Designing a nanobody against a Carnobacterium KTSC domain-containing protein

The target is a KTSC domain-containing protein from an unclassified Carnobacterium: MASKINEIKGYFDLDEEQMETLSLVYAHHMDILHNPPEYTMDNITEIKVNSKQNFVSITFTNGKIFHYTADGSWY

The starting nanobody, numbered sequentially along its chain, is: QVQLVESGGGLVQAGGSLRLSCAASGYTDGILPMGWFRQAPGKEREGVAAMSTKYDFPLYADSVKGRFTISRDKGKNTVYLQMDSLKPEDTATYYCAANVRISRSGREIHWGQGTQVTVSS

Computed backbone of the complex, before any changes:
Amino acid sequence: MASKINEIKGYFDLDEEQMETLSLVYAHHMDILHNPPEYTMDNITEIKVNSKQNFVSITFTNGKIFHYTADGSWY
Amino acid sequence: QVQLVESGGGLVQAGGSLRLSCAASGYTDGILPMGWFRQAPGKEREGVAAMSTKYDFPLYADSVKGRFTISRDKGKNTVYLQMDSLKPEDTATYYCAANVRISRSGREIHWGQGTQVTVSS
């Protein structure tokens, strides 16, 4: 039986630096984009970390994924 | 050591409301996120809501968005879960959780004992 990865668990597992990266860079990113409705927090389906490449990812309901880095950038 | 104590569970009719509280005590300096998870019989424990103790970033599981609100008292290690428009499928044991620094590089999730929420149809 398949289970869906829960964004709460992904967020809860972040360390302090990762949580800071996610919280601050996502907010700045959304501000630059003028808060598009497709990327609100309500549309987040997954949060996870890529330790090898040092970013935190957000996946949205429309399938878009953004990678956030500690230097304040996203891609 | 960190102790987490939940309260506020109970039996309520569908459409009703409950407010859960979770108080953390003991060594609480290392707590970063606090949140709520739930587990119904025969199902895996799932995250319900979480928030940082430091950043304004509340998150909710899709199944509770718009119905549940997580909040905390600043300066206290207490989080609340306001549950409105309750449905029978919200029936579960609700657990408070905290992710706590236990060493320079180590973190551990501490769990409360759980509080039962039962929503009758």

Every structure and outcome here comes from computational prediction, not from an assay.

Q: Is a variant with Tyr55 to Met in CDR2 and Asn99 to Leu in CDR3 predicted to bind more tightly or more loosely than the starting sequence?

A: Far more loosely, with no reliable placement on the target. In the parent sequence, Tyr55 lies against the target's helical Met19, Glu20, Ser23 and Leu24, while Asn99 hydrogen-bonds to the backbone of target Phe12. Methionine lacks the broad ring and leucine's side chain cannot hydrogen-bond, so either could matter.

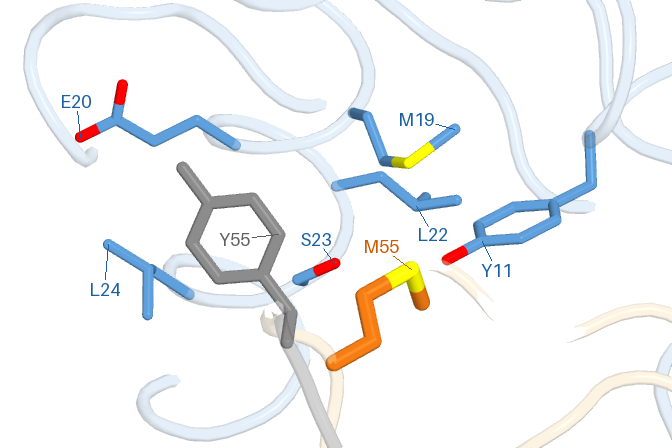
Tyr55 to Met, overlaid on the parent's pose near target Met19, Glu20, Ser23 and Leu24, with the old side chain gray, the new one orange and target residues blue. Here and below, any dashes link polar atoms that lie close in one sampled model; some don't hold up in repeat predictions, and the text doesn't count them.

Q: Are Phe57 to Tyr and Leu59 to Asp, both in CDR2, neutral for predicted binding?

A: No, they are very detrimental, leaving no dependable complex. Phe57 nestles among target Tyr11, Leu22, Ser23, Tyr26 and Met41, and Leu59 also meets Tyr11. Adding a hydroxyl and a charge to this largely hydrophobic patch is probably costly.

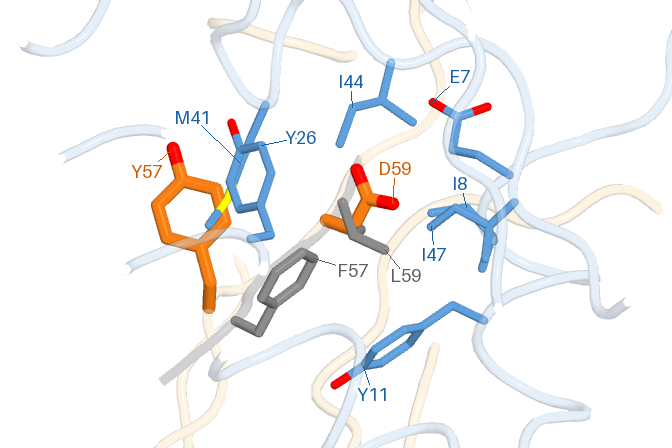
Phe57 to Tyr and Leu59 to Asp, overlaid on the parent's pose near target Tyr11, Tyr26 and Met41.

Q: Is the variant with Pro33 to Met in CDR1 and Tyr55 to Leu predicted to bind worse than the parent sequence?

A: Yes, worse. Met33 keeps proline's contacts with target Phe12 and Met19 and adds Tyr11, but Leu55 retains only Met19 and Ser23, giving up Glu20 and Leu24. Framework Lys65 also loses its salt bridge to target Glu7. Reduced coverage of the helix may outweigh the gains.

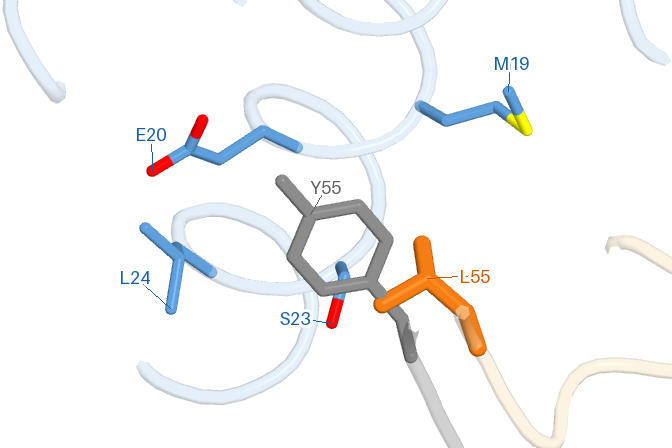
Tyr55 to Leu, with target Met19, Glu20, Ser23 and Leu24.

Q: Is predicted binding enhanced by Gly35 to Tyr in CDR1 together with Phe57 to Ile?

A: No, it is greatly diminished, and the binder's position becomes uncertain. Gly35 only grazes target Phe12, yet the gap may be too small for a ring. Isoleucine may also fill Phe57's site poorly.

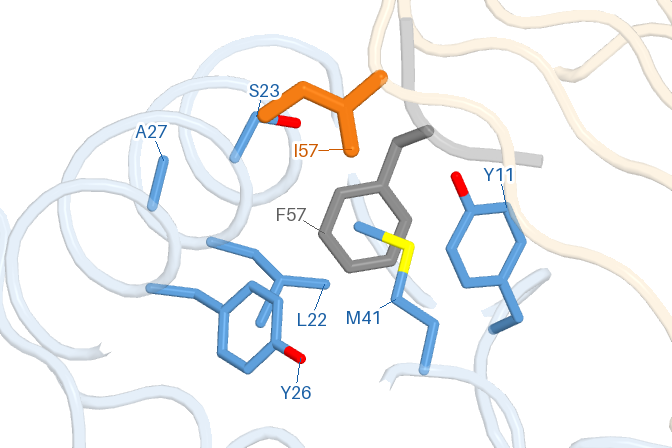
Phe57 to Ile, with target Tyr11, Leu22, Tyr26 and Met41.

Q: Is the variant with Phe57 to Leu and Asn99 to Phe predicted to improve on the parent sequence?

A: No, it is a long step backward, without a convincing binding mode. Position 57 loses its aromatic face beside target Tyr11 and Tyr26, and position 99 trades a hydrogen-bonding amide for bulk beside target Phe12. Their effects cannot be separated.

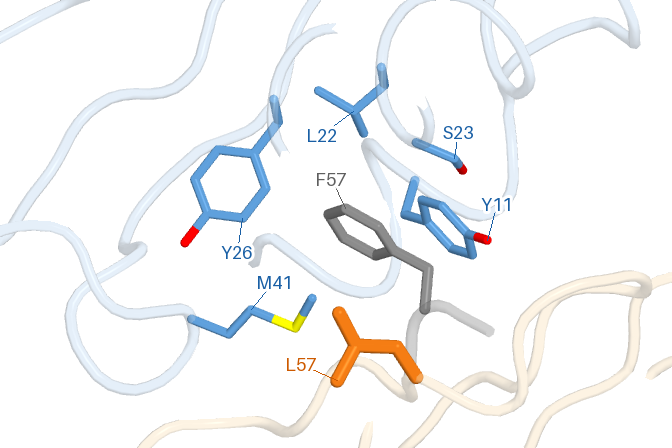
Phe57 to Leu, overlaid on the parent's pose near target Tyr11, Leu22 and Tyr26.

Q: With Gly35 to Ala and, in CDR2, Pro58 to Ile, is binding expected to be tighter or looser?

A: Tighter. Ala35 now rests against target Phe12, suggesting that a methyl group fits the gap. Ile58, like the proline, only brushes target Met41. Binder Leu59 gains target Ile44, while Lys65 loses its salt bridge to Glu7. Neither substitution is tested alone, and both enter the parent sequence.

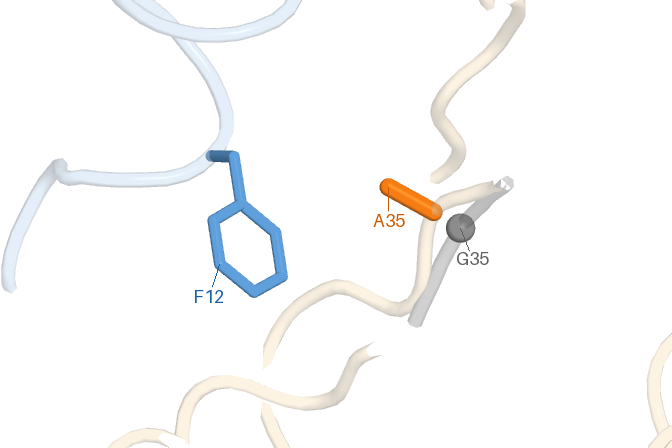
Gly35 to Ala, with target Phe12.

Q: Are the CDR3 substitutions Ala97 to Leu and Arg107 to Asn neutral in the prediction?

A: No, they are strongly detrimental, and no trustworthy pose emerges. Ala97 already touches target Phe12, so leucine may crowd it. Arg107 hydrogen-bonds to the backbone of target Asp13 and lies against Asp15; asparagine offers this acidic stretch neither the reach nor the positive charge.

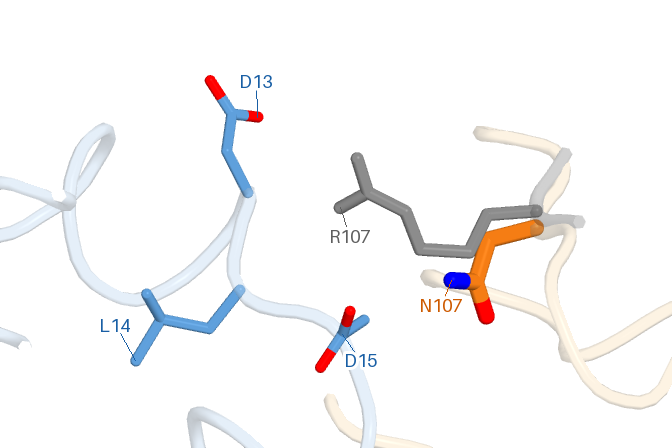
Arg107 to Asn, overlaid on the parent's pose near target Asp13, Leu14 and Asp15.

Q: Is the variant with Phe57 to Trp and Leu59 to Ile a worse predicted binder than the parent sequence?

A: Yes, far worse, with no secure placement. Phe57 and Leu59 both contact target Tyr11 and Ile44. The substitutions stay hydrophobic, but one enlarges a ring and the other moves a branch next to the backbone. Shape may be the difficulty, though this pair cannot show where.

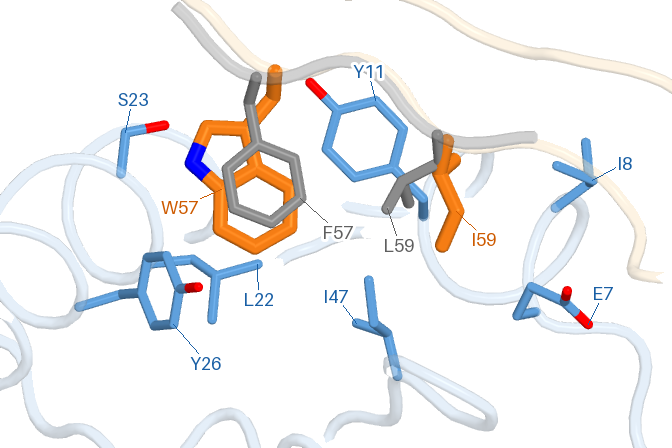
Phe57 to Trp and Leu59 to Ile, with target Glu7, Tyr11, Leu22 and Tyr26.

Q: Do Asn99 to Leu and Arg101 to Lys, in CDR3, enhance predicted binding?

A: No, it falls sharply, and the complex is poorly defined. Arg101 forms a salt bridge with target Glu16, which the shorter lysine might still manage. Leucine cannot replace Asn99's bond to the Phe12 backbone, a loss shared with the earlier variants at 99.

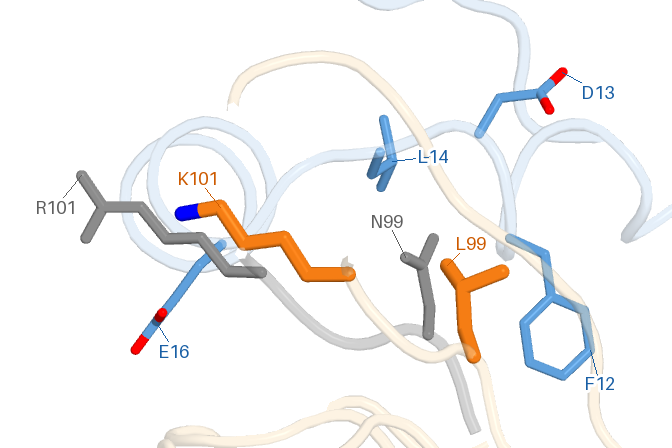
Asn99 to Leu and Arg101 to Lys, with target Phe12, Asp13, Leu14 and Glu16.

Q: Would Ile58 to Leu with Arg107 to Ala be a predicted improvement?

A: No, a large step backward, with no credible arrangement on the target. Ile58 has little contact to lose, whereas alanine removes the long, charged side chain beside target Asp13 and Asp15. That makes position 107 the likelier cause, although position 58 could influence the loop's shape.

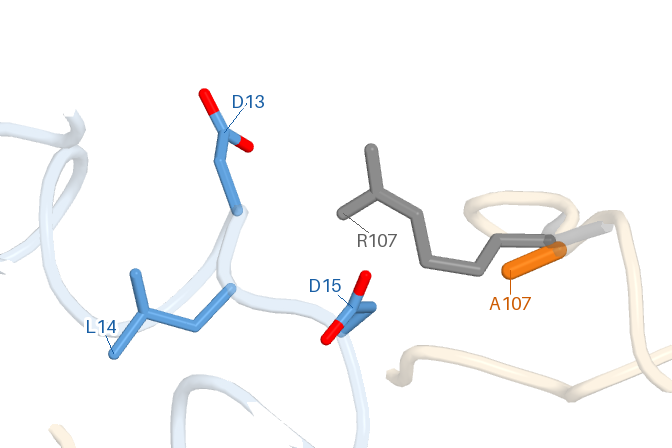
Arg107 to Ala, overlaid on the parent's pose near target Asp13 and Asp15.

Q: Does the variant with Ala50 to Leu and Leu59 to Lys, both in CDR2, bind more tightly or more loosely in the model?

A: Much more loosely, and its pose is unreliable. Ala50 skims target Ile8 and Tyr11, where leucine may not fit. Lys59 might pair with target Glu7, but it also brings charge to the spot where leucine meets Tyr11 and Ile44.

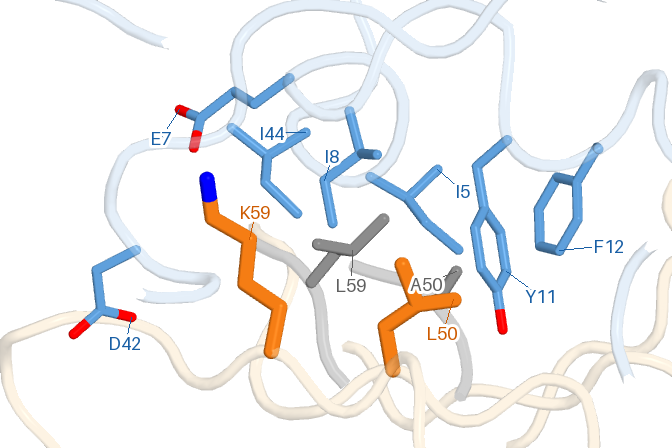
Ala50 to Leu and Leu59 to Lys, with target Glu7, Ile8, Tyr11 and Ile44.

Q: Are Pro33 to Lys and, in CDR2, Ser52 to Asp neutral for predicted binding?

A: No, they are beneficial. Lys33 keeps target Phe12 and Met19, adds Tyr11 and hydrogen-bonds to the Leu14 backbone. Asp52 preserves serine's contact with Tyr11 and adds a hydrogen bond to it. Arg104 in CDR3 also gains backbone bonds with target Glu16 and Glu17. Lysine plausibly suits this site because its hydrocarbon stem covers nonpolar residues while its tip finds a polar partner. The credit is shared, and both join the parent sequence.

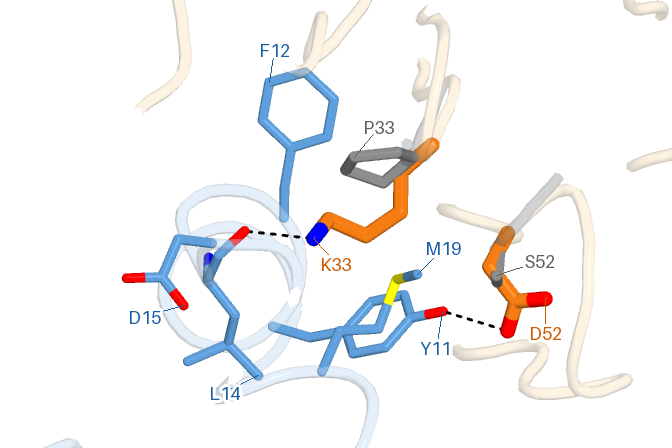
Pro33 to Lys and Ser52 to Asp, with target Tyr11, Phe12, Leu14 and Met19.

Q: Is the variant with Phe57 to Trp and, in CDR3, Gly106 to Ser predicted to be worse than the parent sequence?

A: No, it is better, and both substitutions are kept. Trp57 meets the same target residues as phenylalanine, and Ser106, like glycine, hardly reaches target Asp15, so the contacts do not explain the gain. The larger ring may fill its site more fully. Tryptophan's earlier poor showing may therefore reflect its partner Ile59, or the different parent sequence.

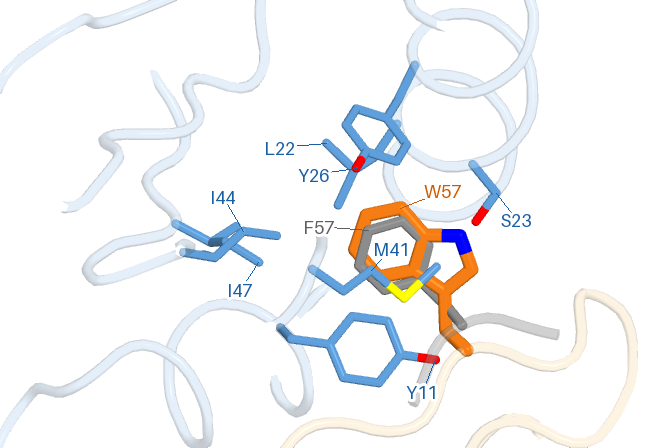
Phe57 to Trp, with target Tyr11, Leu22, Tyr26, Met41 and Ile44.

Q: Is predicted binding enhanced by Leu32 to Phe in CDR1 with Ala97 to Leu?

A: No, diminished. Phe32 adds target Asp15 to leucine's Glu16 and Met19, and Leu97 still touches Phe12. Although Lys33 gains backbone partners, CDR3 loses Asn99's bond to target Leu14, Arg104's salt bridge to Glu16 and Arg107's contact with Asp15. The added bulk may displace that loop.

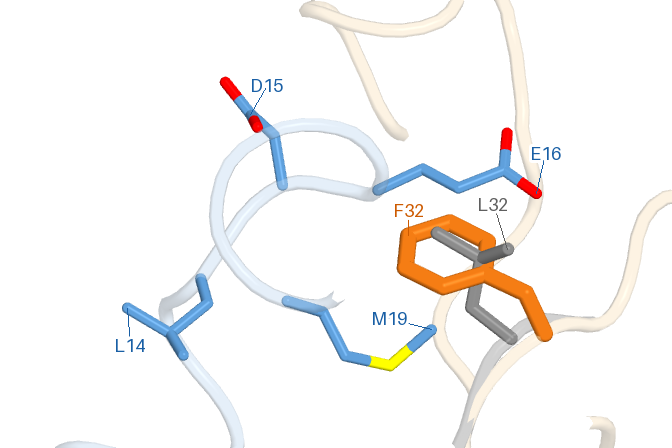
Leu32 to Phe, with target Asp15, Glu16 and Met19.

Q: Is the variant with Lys33 to Gln and Trp57 to Phe a predicted improvement?

A: No, a step backward. Gln33 keeps lysine's nonpolar contacts but hydrogen-bonds to the backbone of target Tyr11 instead of Leu14. Phe57 retains tryptophan's neighbors, and binder Arg107 even gains a salt bridge to target Asp13. Losing lysine's charge or the larger ring could account for the decline, but the contacts leave it unsettled.

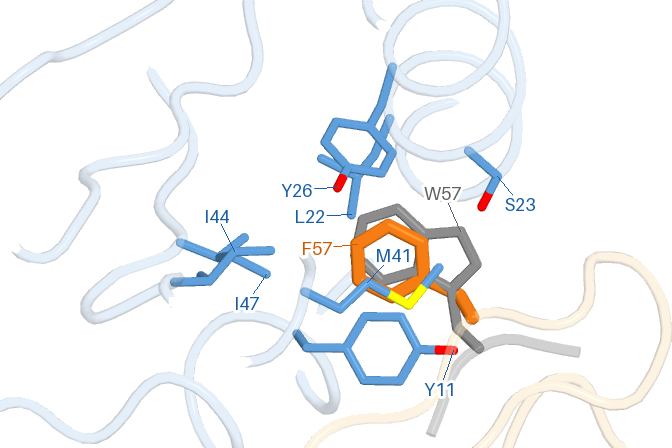
Trp57 to Phe, with target Tyr11, Leu22, Tyr26 and Met41.

Q: With Leu32 to Asp and Trp57 to Phe, is binding predicted to be tighter or looser?

A: Far looser. Phe57 again keeps the same neighbors, but Asp32 retains only target Met19 and loses Glu16. In CDR3, Arg101 and Arg104 loosen their hold on Glu16, and Asn99 loses its bond to Leu14. Repulsion between Asp32 and this acidic surface is a plausible cause, perhaps compounded by the smaller ring.

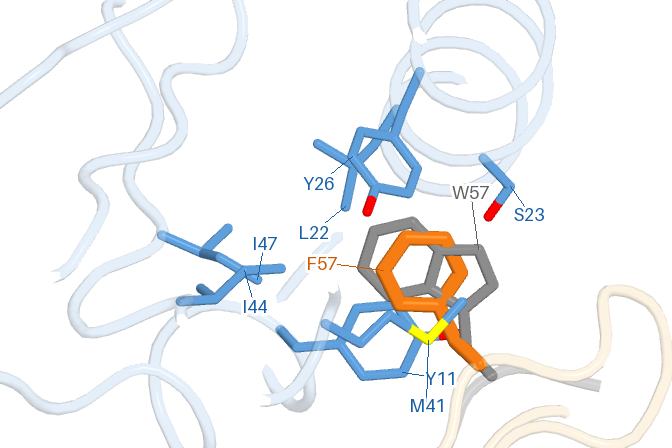
Trp57 to Phe, with target Tyr11, Ser23, Tyr26 and Ile44.

Q: Are Ala35 to Phe and Leu59 to Tyr neutral for predicted binding?

A: No, they are severely detrimental, and the binder cannot be placed with confidence. Ala35 already meets target Phe12, and Leu59 fits against Tyr11 and Met41. Either new ring could overfill its space, consistent with the earlier result for tyrosine at 35.

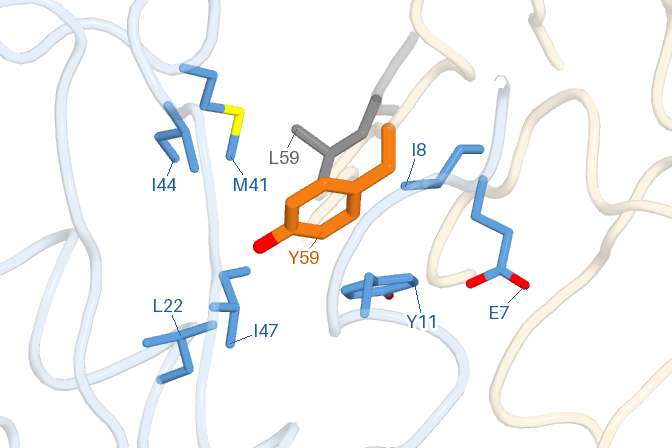
Leu59 to Tyr, with target Tyr11, Met41 and Ile44.

The best design carries Pro33 to Lys, Gly35 to Ala, Ser52 to Asp, Phe57 to Trp, Pro58 to Ile and Gly106 to Ser. It is predicted to bind far better than the start, with a confidently modelled interface: QVQLVESGGGLVQAGGSLRLSCAASGYTDGILKMAWFRQAPGKEREGVAAMDTKYDWILYADSVKGRFTISRDKGKNTVYLQMDSLKPEDTATYYCAANVRISRSSREIHWGQGTQVTVSS

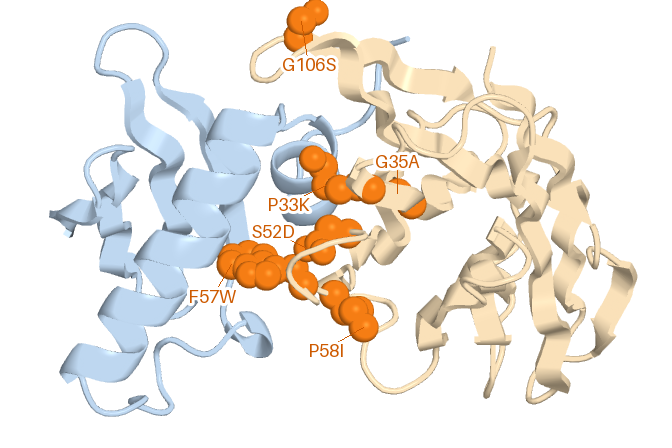
The final complex, with the target pale blue, the binder pale orange and side chains that differ from the start as orange spheres.

What does this target want? Since substitutions come in pairs, preferences at single positions remain inferences. Around target Phe12, the predictions favor small alanines at binder positions 35 and 97, alongside Phe37 and Ile109, with Lys33 and Asn99 bonding to the target's backbone. Around target Tyr11, they favor Ala50, a hydrogen-bonding Asp52, a large aromatic at 57, preferably tryptophan, and leucine at 59. Tyr55 covers the helix from target Met19 to Leu24, Leu32 sits against Glu16 and Met19, and arginines at 101, 104 and 107 complement the acidic stretch from Asp13 to Glu20.

The predictions argue against bulky side chains at 35, 50 and 97, aliphatic replacements at 55 and 57, hydrophobic replacements for Asn99, a shorter, uncharged residue at 107 and negative charge at 32. Every variant that replaces Leu59, whether with a charged, branched or aromatic residue, is predicted to bind far worse.